User: The surface my minibinder covers is a helix, the edge of a neighbouring strand and some loops on RsmD, a 16S rRNA (guanine(966)-N(2))-methyltransferase from a Rhodobiaceae bacterium.

Target: MRVVSGKYSGKRLYSPKGRKTRPTTDRVKETLFNLLENSIKINFKDQNILDIFAGSGALGIESLSRGANFCTFVDNSHIAHTNILKNINSLKIESRCELIKTDILGIPKFIKNTLRKIDIVFADPPYKKINLIVKAIKVLSSKGWLKEKVYLVVESAKKEKLQNIEGFDLLVSREVGDSSISIYLSQ

Starting binder: MLRASAYGLGLPDPSFRAEGPFDRLDDDDRDWYRLRLMFRDDDGRERFVRYYVRRSELERERR

Co-folded model of the target and the binder:
């Protein structure tokens, strides 16, 4: 997998091995970010990214390449953190990142002046469970992580397409191969 | 004071060193710690990334 566009365009990314659970492809990333920039009209500059279920960190890193201010990576797996660390070290972007090792439902409470409120949440869970995403966004909101206006970007299997999320409006939904991309905005 | 190594945290290799201070993230949330994962790049500069873990991850390395 490679960074598709921006400052790190063409750079290779380390990714989890041996799992065929519907990894994010370069084509899925290209479509997802085209929707964000050209359909939704997001400017990544000054935006703070939260990449939950981060895996290799591909979505958060792509955002940083396109000008995002900062990315917080959350994953429960030590393998994921290993890959994320290899990638951020290879790209020399440590100062624009932080990592939290936790199940997303156990994320710490937001701490003013230590953590960053989030403009965009990426959710690409390996288990394709709609209830986990809904629970995660509720926890993030109740623990103070989200700005008043926040985008939620969901990648899921086509068969498990997420439809409605309480407190969010669906802005766009697109199918790419076996994946579905849905982008929401907080009400 | 708690101490952690890259291997004890399951991190990629010894080029990443976990260095303190191991600050409690919040006085009311005693389970969370912030630490720095340090490494040295090609020109000898040290860089770090902030890494947040539960206290239980640190206690696994008390020996």
């Amino acid at each position: 997998m490679r960074v598709v566009s921006g400052k790190y365009s063409g750079k290779r990314l380390y990714s989890p091995k041996g799992r065929k659970t519907r990894p994010t492809t370069d084509r899925v990333k290209e479509t997802l970010f085209n929707l964000l920039e050209n359909s939704i009209k997001i400017n990544f500059k000054d935006q703070n990214i939260l990449d939950i279920f981060a895996g290799s960190g591909a979505l958060g890193i792509e955002s940083l390449s396109r000008g995002a201010n900062f990315c917080t990576f959350v994953d429960n797996s030590h393998i994921a953190h290993t890959n994320i660390l290899k990638n951020i070290n290879s790209l020399k972007i440590e100062s624009r990142c932080e990592l939290i090792k936790t199940d997303i439902l156990g994320i710490p409470k937001f701490i003013k002046n230590t953590l960053r409120k989030i403009d965009i949440v990426f959710a690409d869970p390996p288990y394709k469970k709609i209830n986990l995403i809904v629970k995660a966004i509720k926890v993030l909101s109740s623990k103070g992580w989200l700005k008043e206006k926040v985008y939620l970007v969901v990648e899921s299997a086509k068969k498990e397409k997420l439809q409605n999320i309480e407190g969010f409006d669906l802005l766009v939904s697109r199918e790419v191969g076996d994946s579905s991309i849905s982008i929401y905005l907080s009400q | 004071m708690l101490r952690a190594s890259a291997y004890g945290l399951g991190l990629p290799d010894p080029s990443f060193r976990a260095e303190g201070p191991f600050d409690r993230l919040d006085d009311d949330d005693r389970d969370w710690y912030r630490l720095r994962l340090m490494f040295r790049d090609d020109d000898g500069r040290e860089r770090f990334v902030r890494y947040y873990v539960r206290r239980s991850e640190l206690e696994r390395e008390r020996r």

How do they fit together?

Expert: The binder's third strand pairs with the target's strand through backbone hydrogen bonds, from Arg50 and Tyr52 to target Leu99 and Lys101. On one side, binder Leu11, Phe16 and Leu37 meet the target helix at Leu85. On the other, binder Leu25 and Trp32 lie against a target loop at Pro108. All structures and binding outcomes here are computed, not measured. The binder has 63 residues, so higher numbers always belong to the target.

User: If we make Ala4→Val/Arg45→Glu in the first trial, do we lose affinity?

Expert: No, predicted affinity is kept. Neither position holds a steady contact with the target before or after, so the added bulk and reversed charge have little to act on. The starting design remains the incumbent, our best so far.

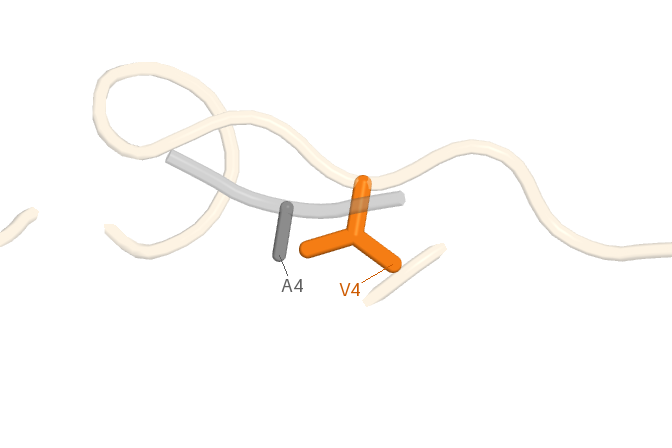
Ala4→Val, with no target residue near enough to draw; close-ups show the old side chain gray, the new one orange and target residues blue. Only one of the repeated predictions is pictured each time, with dashes for its possible hydrogen bonds; the discussion ignores those that don't recur across predictions.

User: I'm worried Leu25→Pro might wreck binding. Should I be?

Expert: No, it is predicted to leave binding alone. In this binder loop, leucine touches target Pro108 and Ile111, while the compact proline reaches only Ile111. Binder Tyr52 also loses its hydrogen bond to Glu98. Both losses seem tolerable, and the incumbent stays.

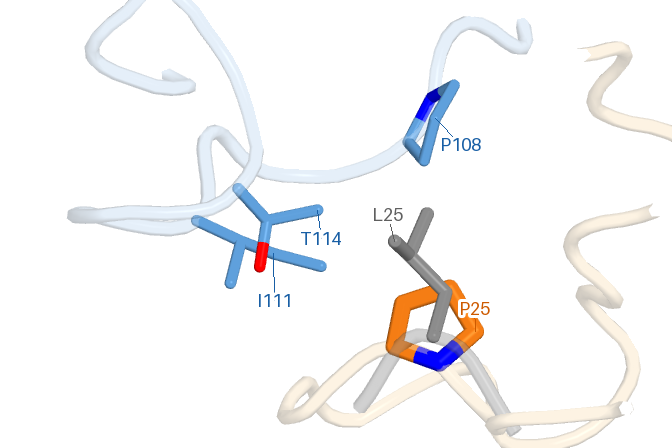
Leu25→Pro with target Pro108, Ile111 and Thr114.

User: Can you tell me whether Arg34→Met/Val49→Ala improves or worsens binding?

Expert: Neither; the prediction is neutral, so we keep the incumbent. Arg34 only grazes target Thr114, and methionine finds no steady partner. On the pairing strand, alanine keeps valine's contact with Glu94 but falls short of Cys97 and Leu99, at no evident cost.

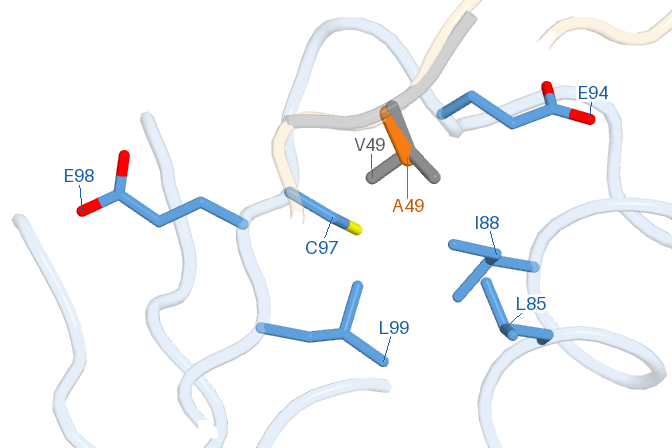
Val49→Ala with target Glu94, Cys97 and Leu99.

User: Does Asp26→Glu/Asp41→Glu improve binding?

Expert: No, it's modelled as roughly neutral and isn't kept. Each change lengthens an acid without altering its charge. Position 26 goes from resting against target Ile111 to skimming it, and position 41 stays at the fringe of Lys92.

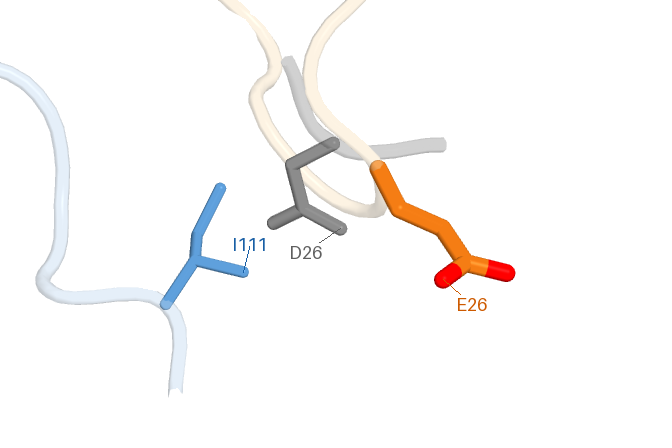
Asp26→Glu with target Ile111.

User: With Phe16→Asn/Tyr51→Phe, is binding tightened or loosened?

Expert: Seemingly neither, in the prediction. On the first strand, small, polar asparagine gives up Phe16's contact with target Leu85. At 51, the ring still meets His81, Leu99 and Lys101 without its hydroxyl. The incumbent is unchanged.

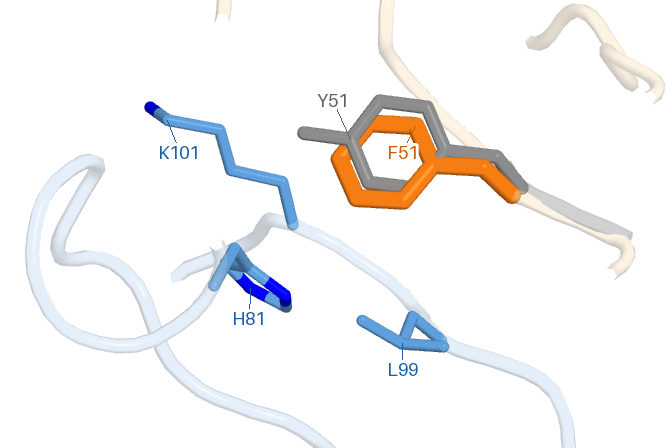
Tyr51→Phe with target His81, Leu99 and Lys101.

User: If we make Gly10→Met, do we lose affinity?

Expert: No, computed affinity holds. The loop keeps its backbone hydrogen bond to target Thr82, and methionine adds side-chain contact there, but binder Leu11 comes off Leu85. The gain and loss may cancel, and the incumbent stands.

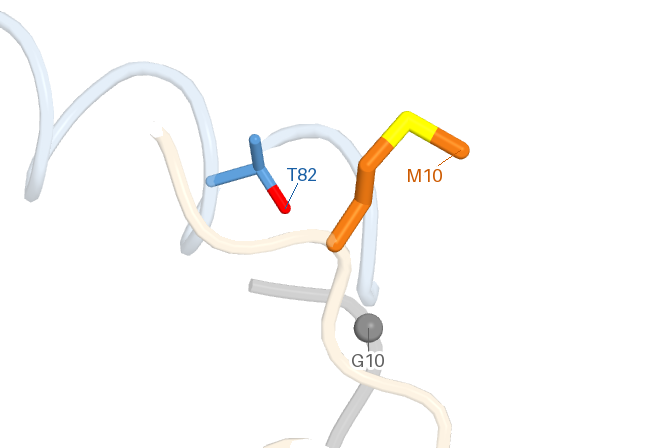
Gly10→Met with target Thr82, the old binder laid onto the new pose.

User: I'm worried Tyr52→Lys might wreck binding. Should I be?

Expert: Yes, binding is predicted to worsen, so tyrosine stays. It hydrogen-bonds to target Glu98 and lies across Ile100 and Leu115. Lysine preserves the strand pairing and forms a salt bridge with Glu98, but loses Leu115. A charge pair apparently cannot replace a broad ring over this hydrophobic patch.

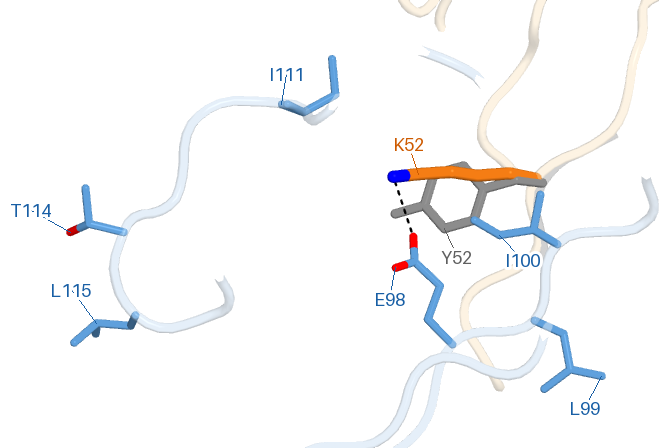
Tyr52→Lys with target Glu98, Ile100 and Leu115.

User: Can you tell me whether Glu57→Tyr improves or worsens binding?

Expert: It improves predicted binding and gives us a new incumbent. This loop residue trades a salt bridge with target Lys101 for a ring resting against it. Lysine's long hydrocarbon stem suits an aromatic neighbour, while exposed salt bridges often contribute little. The helix side may help too: binder Leu11 now touches His81, Tyr51 hydrogen-bonds to it, and Arg40 makes a backbone hydrogen bond with Asn89.

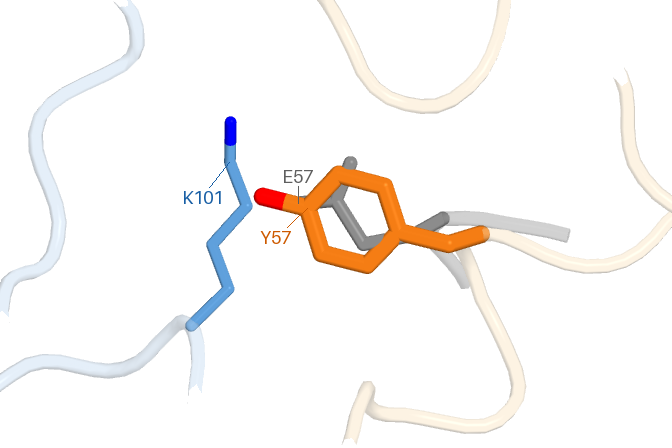
Glu57→Tyr with target Lys101.

User: Does Asp28→Glu/Phe39→Leu improve binding?

Expert: Yes, in the model, and both join Tyr57 in the incumbent. Asp28 has no steady partner, whereas the longer glutamate forms a salt bridge with target Lys109. On the second strand, leucine keeps Phe39's contact with Asn89 and swaps charged Glu94 for hydrophobic Leu85, plausibly a better match. Binder Phe16 also gains Thr82 and Lys86. The credit can't be divided between the changes.

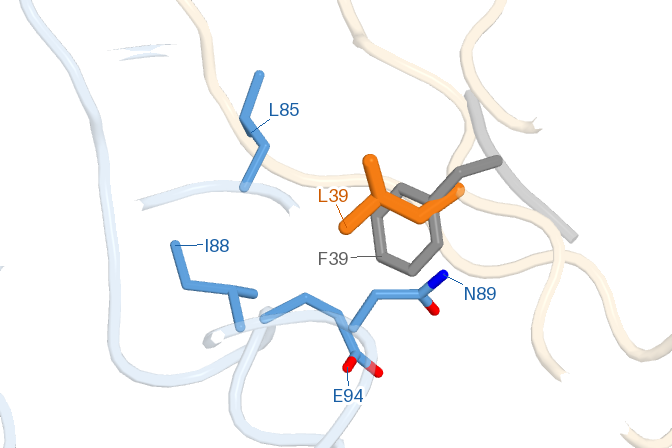
Phe39→Leu with target Leu85, Asn89 and Glu94.

User: With Phe16→Asn/Asp41→Asn, is binding tightened or loosened?

Expert: Much loosened, going by the prediction, so both are dropped. Asp41 is marginal, while Asn41 hydrogen-bonds to target Glu94 and the backbone of Asn89. But Asn16 abandons Thr82, Leu85 and Lys86. Phe16 covers more helix now than when the same change was tolerated, which may explain the difference, though position 41 could share the blame.

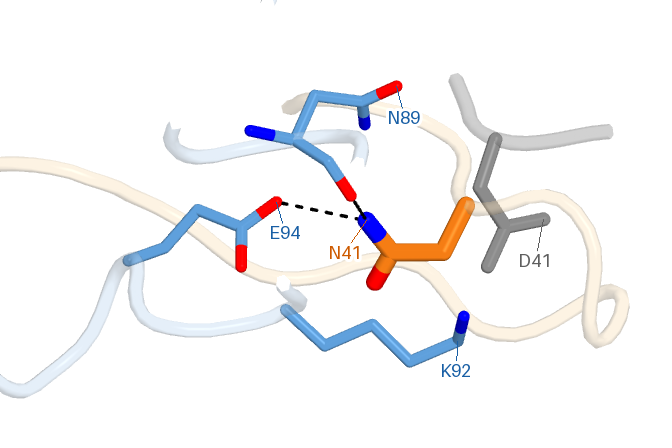
Asp41→Asn with target Asn89, Lys92 and Glu94.

User: If we make Gly10→Met on this incumbent, do we lose affinity?

Expert: Yes, predicted affinity falls sharply, and glycine stays. Gly10 skims target His78 and Thr82; methionine holds neither. Binder Leu11 leaves His81 and Leu85, and Leu9 loses its backbone hydrogen bond with Lys101. The loop may now sit in a way that needs glycine's small size or flexibility, although the starting design accepted this change.

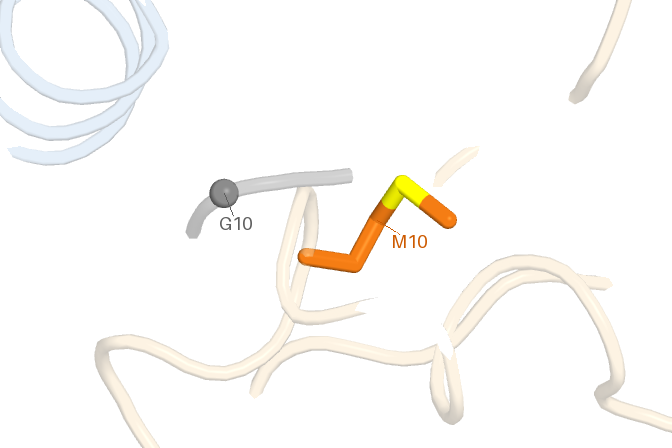
Gly10→Met, the old binder laid onto the new pose, with no target residue near enough to draw.

User: I'm worried Asp13→Asn/Trp32→Tyr might wreck binding. Should I be?

Expert: Yes, binding is expected to be far worse, so neither is kept. Position 13 loses its charge and its slight touch on target Lys86. On the second strand, Trp32 spans Ile100, Thr102 and Pro108. Tyrosine adds hydrogen bonds to Thr102 and the Gly106 backbone, but misses Ile100. The lost hydrophobic cover is a plausible cause, though it isn't tested alone.

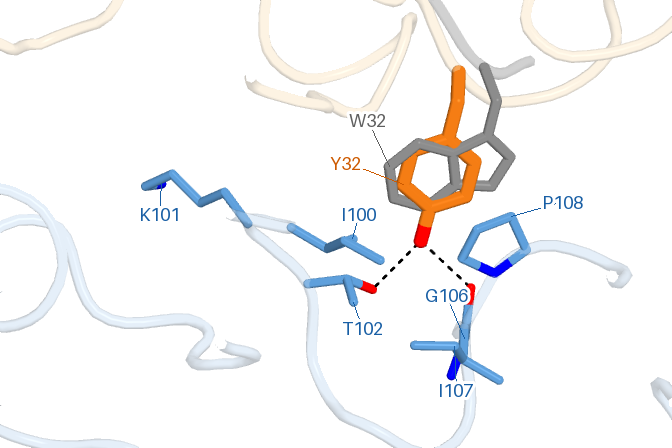
Trp32→Tyr with target Ile100, Thr102, Gly106 and Pro108.

User: Can you tell me whether Asp43→Trp improves or worsens binding?

Expert: Neither; it is computed as about neutral, and the incumbent remains. This loop aspartate only brushes target Lys92, and tryptophan makes no steady contact. A large ring seems to offer nothing without a surface to cover.

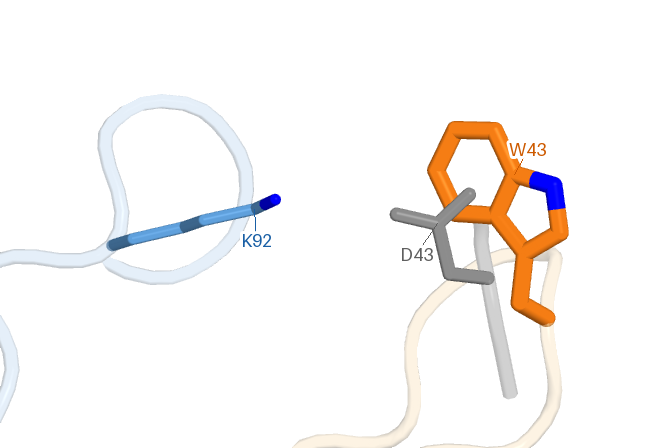
Asp43→Trp with target Lys92.

User: Does Leu39→Phe/Tyr57→Glu improve binding?

Expert: No, it makes predicted binding much worse. Both positions revert to their starting residues. Phe39 leaves target Leu85 for Glu94, and Glu57 regains its salt bridge with Lys101, while binder Phe16 loses Thr82 and backbone hydrogen bonds from Leu9 and Arg40 disappear. We keep Leu39 and Tyr57; Glu28 alone apparently cannot sustain the gains.

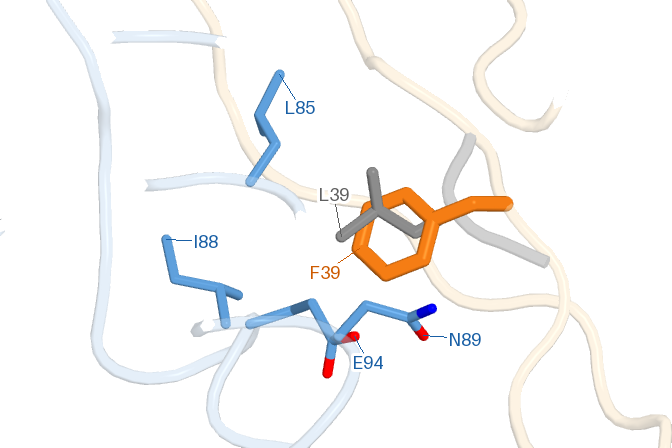
Leu39→Phe with target Leu85, Asn89 and Glu94.

User: With Tyr51→Phe/Tyr52→Leu, is binding tightened or loosened?

Expert: Greatly loosened, by the look of the prediction, so both tyrosines stay. Phe51 cannot make the hydrogen bond Tyr51 now offers target His81. Leu52 preserves the strand pairing but loses the hydrogen bond to Glu98 and, like lysine earlier, misses Leu115. That shared loss points to position 52, but Phe51's earlier tolerance predates the His81 bond, so either change could matter.

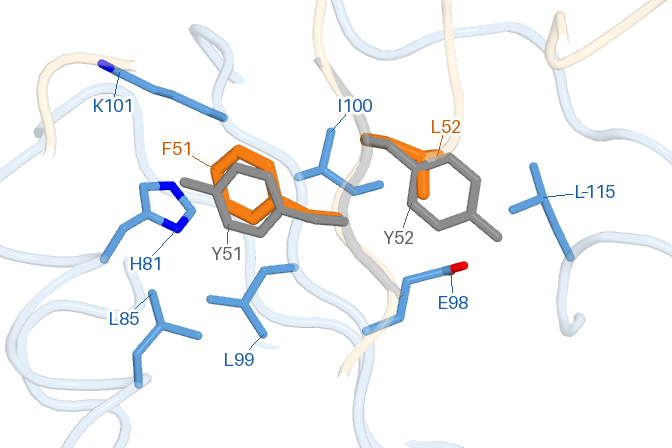
Tyr51→Phe/Tyr52→Leu with target His81, Glu98, Ile100 and Leu115.

User: If we make Leu37→Glu/Arg50→Gln, do we lose affinity?

Expert: Yes, computed affinity drops steeply, and the incumbent stands. Gln50 keeps the backbone pairing with target Leu99 and removes a positive charge near Arg116, which ought to help. Glu37 still touches Leu85, but puts a charge against a hydrophobic side chain. That is the likelier culprit, though unproven. Binder Leu11 and Phe16 also lose some helix contact.

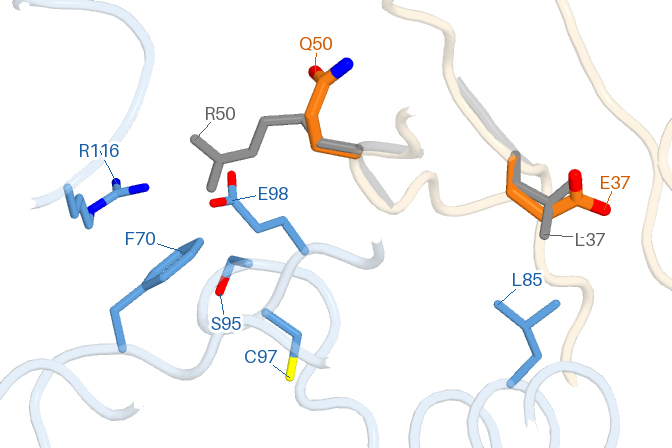
Leu37→Glu/Arg50→Gln with target Leu85, Glu98 and Arg116.

User: I'm worried Leu11→Glu/Arg34→Glu might wreck binding. Should I be?

Expert: Yes, binding is predicted to worsen greatly, so we keep neither. Leu11 rests against target His81 and Leu85, whereas glutamate, which prefers water, holds neither. Position 34 loses only a glancing touch on Thr114. Its earlier tolerance of methionine casts suspicion on position 11, although the charge reversal at 34 may contribute.

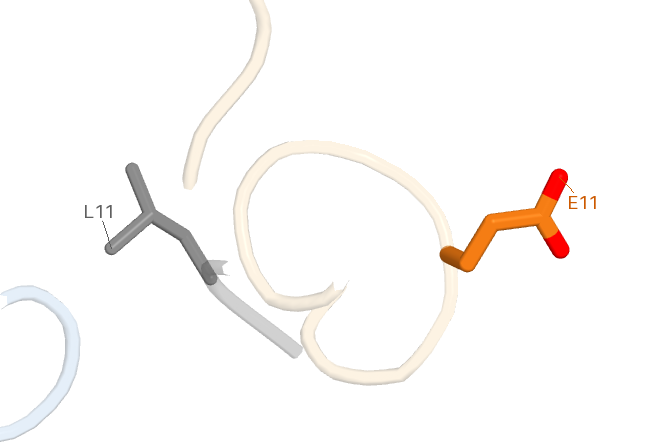
Leu11→Glu, the old binder laid onto the new pose, with no target residue near enough to draw.

User: Can you tell me whether Asp29→Asn/Leu37→Ile improves or worsens binding?

Expert: It improves modelled binding, and both enter the incumbent. Asp29 has no steady contact, but neutral asparagine settles against target Pro108 and Lys109 and hydrogen-bonds to the Lys109 backbone. An amide can donate hydrogen bonds and is easier to bury than an acid. Ile37 maintains hydrophobic contact with Leu85. The new contacts suggest Asn29 helps, without separating the two changes.

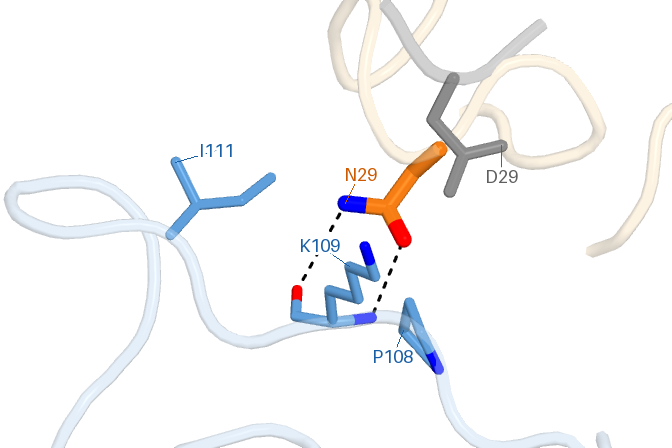
Asp29→Asn with target Pro108, Lys109 and Ile111.

User: Which design is best overall?

Expert: That last incumbent, carrying Asp28→Glu/Asp29→Asn/Leu37→Ile/Phe39→Leu/Glu57→Tyr. It is predicted to bind far better than the start, with a confidently modelled interface.

Final binder: MLRASAYGLGLPDPSFRAEGPFDRLDDENRDWYRLRIMLRDDDGRERFVRYYVRRSYLERERR

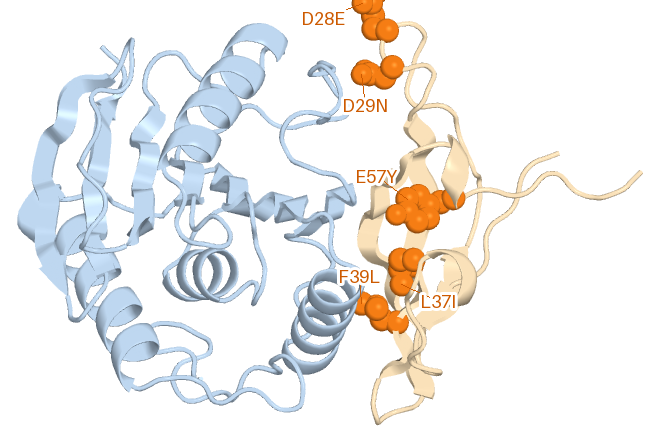
The final complex, with the target pale blue, the binder pale orange and side chains that differ from the start as orange spheres.

User: What does this target want from a binder?

Expert: The predictions favor a strand paired with target Leu99 and Lys101, with hydrophobic cover on both sides. On that strand, they favor Tyr52 reaching across Ile100 to Leu115, and Tyr51 bonding to His81. Around target Leu85, they favor binder Leu11, Phe16, isoleucine or leucine at 37, and Leu39, with glycine at 10 in the adjoining loop. On the other side, they favor Trp32 over Ile100 and Pro108, with Glu28 and Asn29 meeting Lys109. Tyrosine at 57, against Lys101, is the one gain traced to a single change; many other preferences rest on paired changes.

They argue against acids facing Leu85, smaller side chains at 32 or 52, and giving up hydrophobic contact for an extra hydrogen bond or salt bridge. Changes at peripheral binder positions 4, 43 and 45 make little predicted difference, but tolerance at 10 or 16 in an early design should not be assumed once the fit against the helix has changed.